Antibody Fv design against a Fructilactobacillus sanfranciscensis methyltransferase domain

The target is a methyltransferase domain-containing protein from Fructilactobacillus sanfranciscensis, or possibly one domain of it.

Target sequence: MQLLDMGTGGGELLKKFNHPAKNTQVTEAWEPNIKLLKQTLAIEGVRVIENEHEADIPVADNSLDMITNSHAAFDAELVKQKLKQNGLFITQQVGALNNYSLSRYLDHNHQIAYPDNTLFNTVMTFEKLGFEIIYFAEYRPVMKFFDVGAIVYYASVIPWEFPDFSVENNLCELQNLAKIIHQFRSISTNEDRFIMIARKK

Starting Fv: VH: QVQLVQSGAEVKKPGSSVKVSCKASGGGFKLYAIIWVRQAPGQGLEWMGRIRVFFDSTNYAQKFQGRVTITADKSTTTAYMELSSLRSEDTAVYYCARRLDFKSPKDTEDWGQGTLVTVSS VL: DIQMTQSPSTLSASVGDRVTITCRASQSIYDILAWYQQKPGKAPKLLIYKASRLESGVPSRFSGSGSGTEFTLTISSLQPDDFATYYCQQRLELPRTFGQGTKLEIK

The site is mostly loops, with acidic target residues (E31, E52, E54, D56, D75) alongside aromatics and prolines (W30, P58, Y114, P159, W160). Numbering is sequential along each chain, and binder residues are marked heavy or light. All structures and binding effects here are computed, and none has been tested experimentally.

1. Heavy L100K/K103R gives a predicted gain in affinity and becomes the current lead. In CDR-H3, heavy R103 keeps the lysine's hydrogen bond to the target H71 backbone and its packing on Y114 and W160. It gives up packing on E54 and A72 but bonds to Y114 through its own backbone. Heavy 100 only grazes target H53 either way, so the arginine, whose flat tip suits aromatic neighbours, is the likelier contributor.

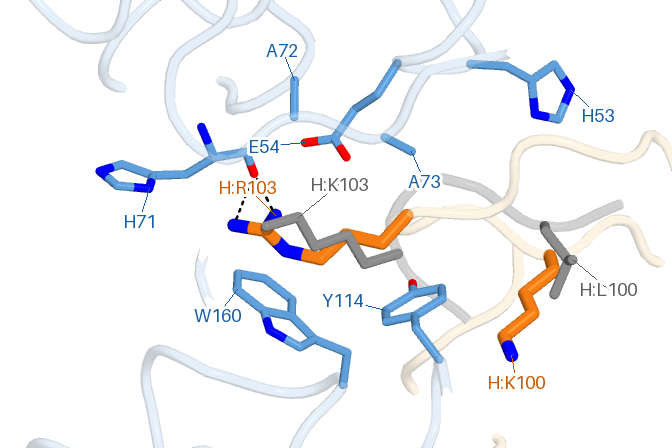
Heavy K103R/L100K near target H53, H71, Y114 and W160, with old side chains gray, new ones orange and target residues blue. In every panel, a dashed line is a polar contact in that particular model; the discussion ignores those that don't recur across predictions.

2. Under heavy D101V/light R96S, interaction with the target is predicted to be favoured, and both mutations carry forward. Heavy V101 removes a negative charge beside target E52, plausibly easing repulsion. Light S96 gives up the arginine's salt bridge to E52, and heavy R99 loses its own, but heavy R52 forms one and light L94 packs against that glutamate.

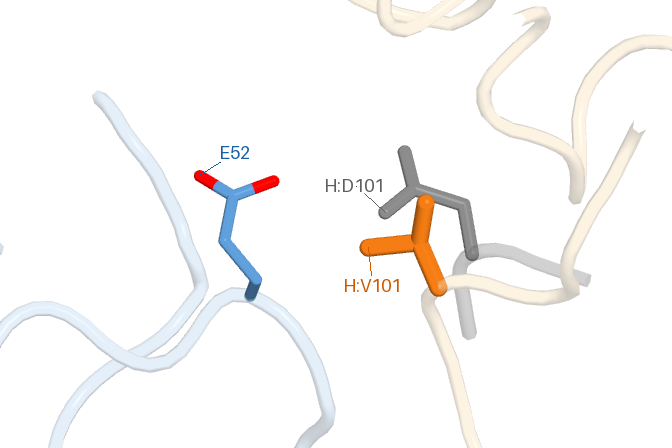
Heavy D101V beside target E52.

3. Heavy P105E/light Y30N is set against the current lead, and its predicted binding is far inferior. In the lead, heavy P105 packs on target Y114, while light Y30 in CDR-L1 covers P58 and V59 and hydrogen-bonds to R47. The variant cannot be placed reliably, so its contacts are unknown. Losing the ring or adding acid near an acidic site could each hurt.

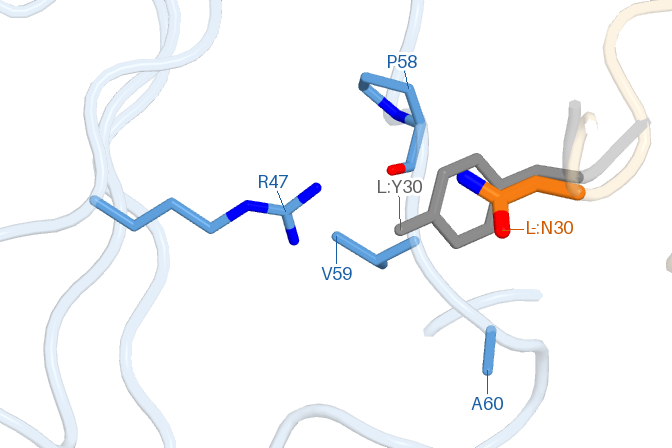
Light Y30N with target R47, P58, V59 and A60.

4. For modelled binding, heavy G28D/F102Y is detrimental. Heavy F102 packs on target W30, P159 and W160; tyrosine keeps W30 but turns to A29, bonding to its backbone, and loses a backbone bond to Y114. In CDR-H1, heavy D28 touches target P163 but loses the glycine's backbone bond to D164. Either a hydroxyl in a hydrophobic patch or an acid near D164 may be responsible.

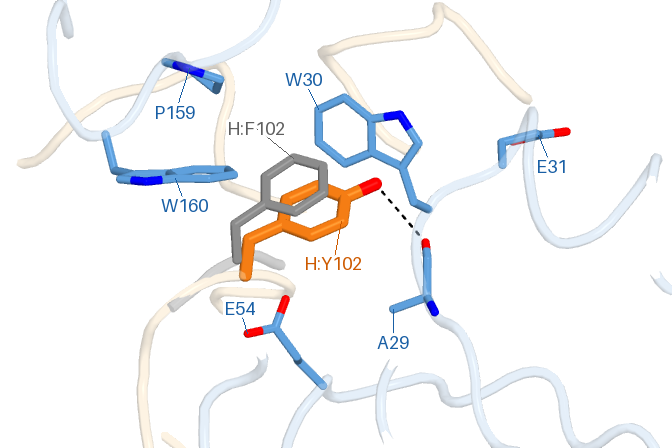
Heavy F102Y with target A29, W30, P159 and W160.

5. Heavy F55S/light Y30F versus the current lead: they are expected to bind about the same. Light F30 still covers target P58 and V59 without the bond to R47, suggesting that the hydroxyl is dispensable. In CDR-H2, heavy S55 loses packing on target W30, E31 and P32, perhaps offset by a new salt bridge from heavy R50 to E31. The lead is unchanged.

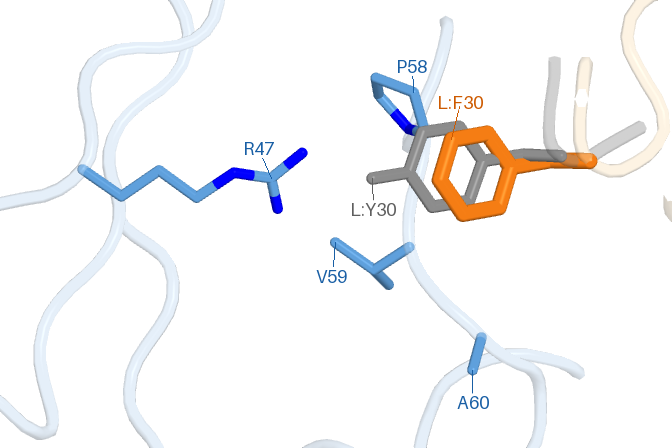
Light Y30F with target R47, P58 and V59.

6. Predicted binding strength for heavy P105I/D107S seems lower than for the current lead. Heavy I105 packs on target F74 and D75 in place of Y114. Heavy S107 removes a like charge near target D56 but also a hydrogen bond to H53, and heavy R52 loses its bridge to E52. Proline's rigidity and the H53 contact may both help position CDR-H3.

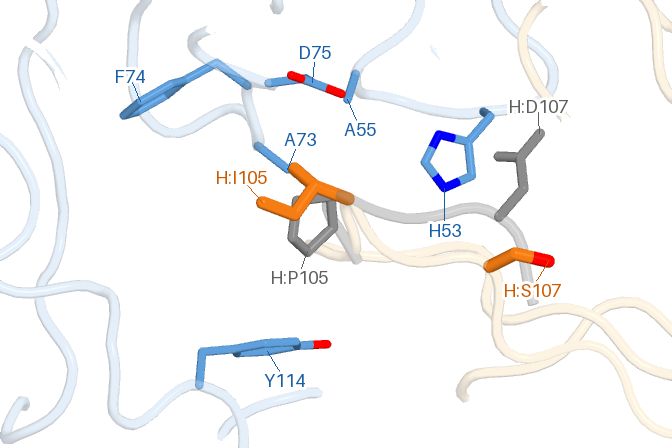
Heavy P105I/D107S with target H53, F74, D75 and Y114.

7. Heavy R50K/R103Y shows a large predicted loss in affinity. Heavy K50 keeps the salt bridge to target E52, but heavy R52 loses both its own bridge and its bond to the N51 backbone. Heavy Y103 rests on target A73 and Y114, without the arginine's contacts to E54, H71 and W160. Two parts of the interface are disturbed together.

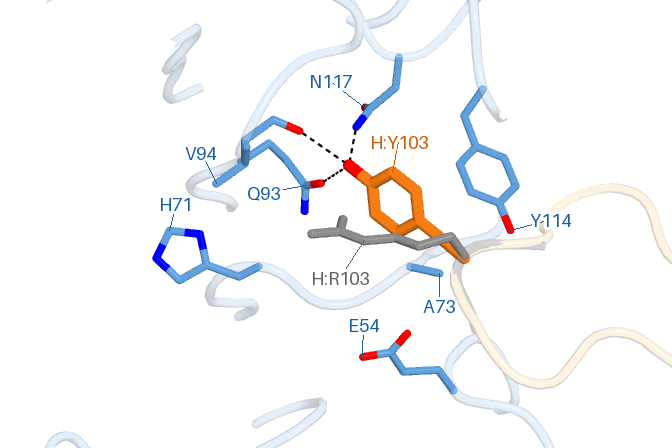
Heavy R103Y with target E54, H71, A73 and Y114.

8. Under heavy R103Y/light Y30W, modelled interaction is essentially unaffected, and the lead stays. This time heavy Y103 packs on target Y114 and W160 and hydrogen-bonds to W160, while light W30 loses R47 but covers P58, V59 and A60. Tyrosine at heavy 103 can therefore be tolerated. The preceding loss may stem from heavy R50K, unless the tryptophan is compensating here.

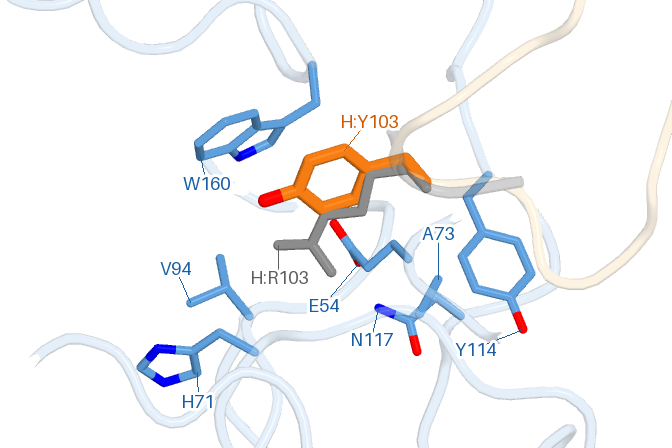
Heavy R103Y with target H71, Y114 and W160.

9. Heavy F29K/P105Y is predicted to bind far worse than the current lead, and yields no dependable model of the complex. Heavy F29 has only marginal contact with target D164, but this position usually supports CDR-H1 from within, where lysine would fit poorly. Tyrosine replaces the compact heavy P105 against target Y114. Either mutation could distort its loop.

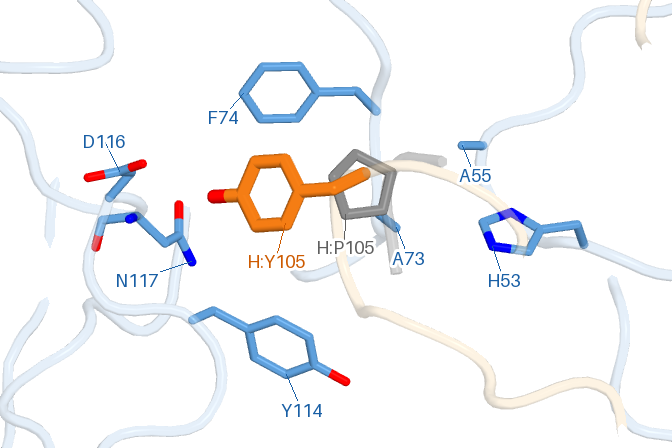
Heavy P105Y with target H53, F74 and Y114.

10. For predicted binding, heavy K30Y/F102P is strongly detrimental, and the variant's position on the target is uncertain. In the lead, heavy K30 bonds to the backbone of target F162 and F165, and heavy F102 lies on W30, P159 and W160. Tyrosine cannot mimic the lysine's amine, and proline lacks both an aromatic face and a backbone NH, so two anchors are probably compromised.

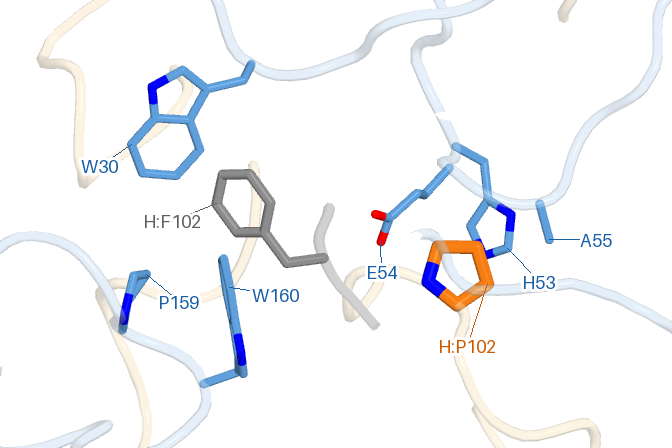
Heavy F102P, laid onto the earlier design's pose, with target W30, P159 and W160.

11. Heavy G28N/R103F versus the current lead: the variant is expected to bind more weakly. Heavy F103 still packs on target Y114 and W160 but loses H71. Heavy N28 trades the bond to target D164 for one to the P159 backbone and packs on P163, which heavy K30 and L31 leave. Since tyrosine can be tolerated at heavy 103, the CDR-H1 shift may contribute.

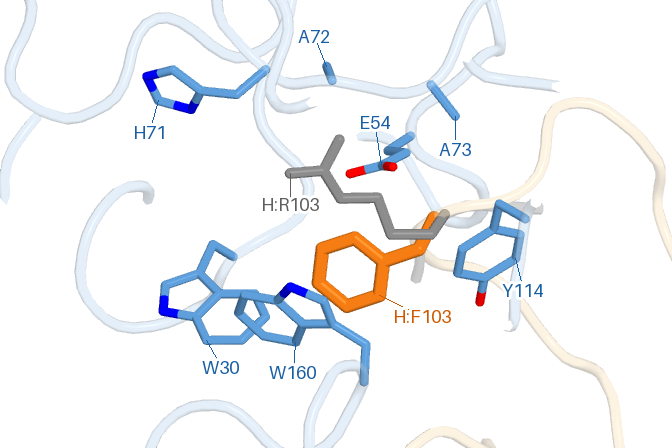
Heavy R103F with target H71, Y114 and W160.

12. Computed binding strength for heavy G28R/L31P seems level with the current lead, which is retained. Heavy R28 forms salt bridges to target D107 and D164, while heavy P31 keeps the leucine's packing on P159 and P163 but not W160. The new charge pairs may simply balance this and other losses, including the bridge from heavy R52 to target E52.

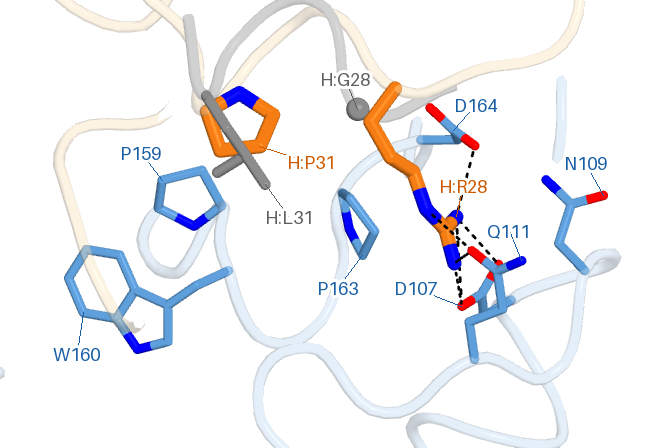
Heavy G28R/L31P with target D107, P159, W160, P163 and D164.

13. Heavy V101S/light R53S brings a predicted loss in affinity. In CDR-L2, light R53 bridges to target D75 and packs on E77; serine does neither, and light K50 also loses D56 and L78. Heavy 101 makes only faint contact before and after, so the weakened hold on this acidic patch is the more evident explanation.

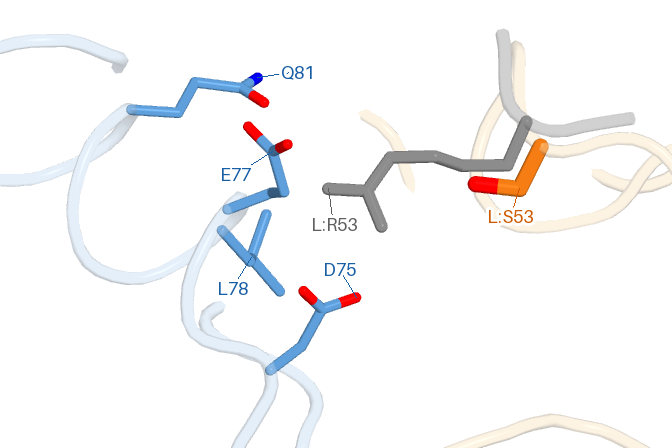
Light R53S with target D75, E77 and L78.

14. Under heavy R103Q/light L92V, modelled interaction is disfavoured. Heavy Q103 preserves the arginine's hydrogen bonds and its packing on target Y114 and W160, though it loses the charge and the packing on H71. In CDR-L3, the shorter light V92 hardly reaches target P58, on which leucine packs. Either difference could account for the drop.

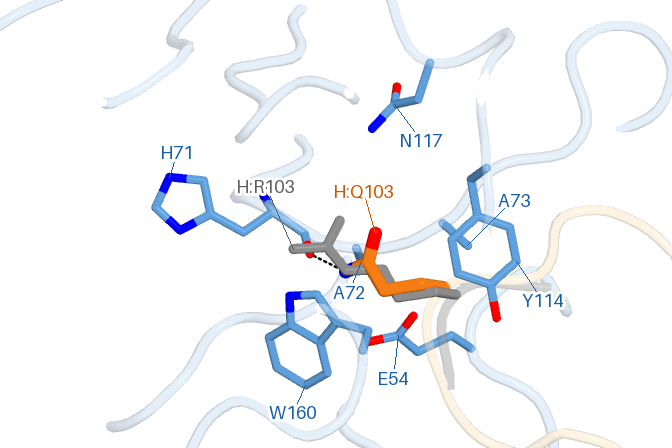
Heavy R103Q with target E54, H71, Y114 and W160.

15. Heavy S104T/light R91K is predicted to be superior to the current lead and replaces it. Heavy T104, with its extra methyl, packs on target Y114 and gives up the serine's backbone bond to H53, while heavy V101 and D107 now pack on that histidine. Light K91 only brushes target E52. A closer CDR-H3 fit is plausible, though neither mutation is tested alone.

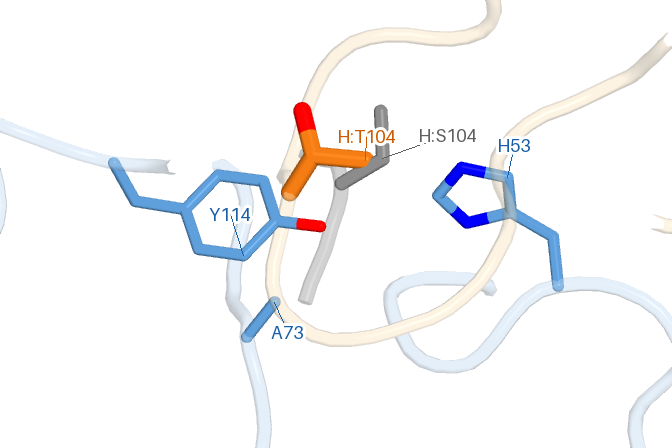
Heavy S104T with target H53, A73 and Y114.

The best design overall carries heavy L100K/D101V/K103R/S104T and light R91K/R96S. Its interface is modelled with confidence, and its predicted binding is far better than that of the starting Fv.

Final Fv: VH: QVQLVQSGAEVKKPGSSVKVSCKASGGGFKLYAIIWVRQAPGQGLEWMGRIRVFFDSTNYAQKFQGRVTITADKSTTTAYMELSSLRSEDTAVYYCARRKVFRTPKDTEDWGQGTLVTVSS VL: DIQMTQSPSTLSASVGDRVTITCRASQSIYDILAWYQQKPGKAPKLLIYKASRLESGVPSRFSGSGSGTEFTLTISSLQPDDFATYYCQQKLELPSTFGQGTKLEIK

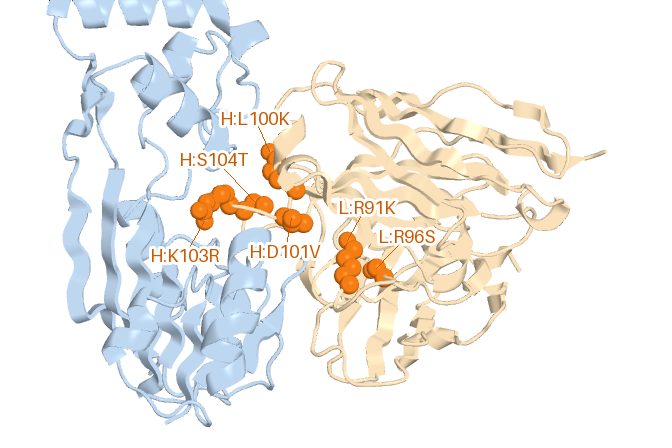
The whole final complex, with the target pale blue, the binder pale orange and side chains that differ from the start as orange spheres.

The predictions favour a CDR-H3 fitted to the target's aromatics: phenylalanine at heavy 102 on W30, arginine at heavy 103 reaching E54, H71, Y114 and W160, threonine at heavy 104 and proline at heavy 105. Heavy K30, L31 and F54 hold the target stretch from P159 to F165. An aromatic at light 30 and leucine at light 92 cover target P58.

The acidic patches appear to want arginine at heavy 50 and 52 for target E52 and E31, basic residues at light 50 and 53 for D75, and uncharged valine at heavy 101. Not every salt bridge is needed, as light R96S suggests. Because mutations come in pairs, these preferences remain inferences, but the predictions argue against adding acid near the site, replacing heavy F102 or P105, putting aspartate or asparagine at heavy 28, and shortening light Y30, R53 or L92.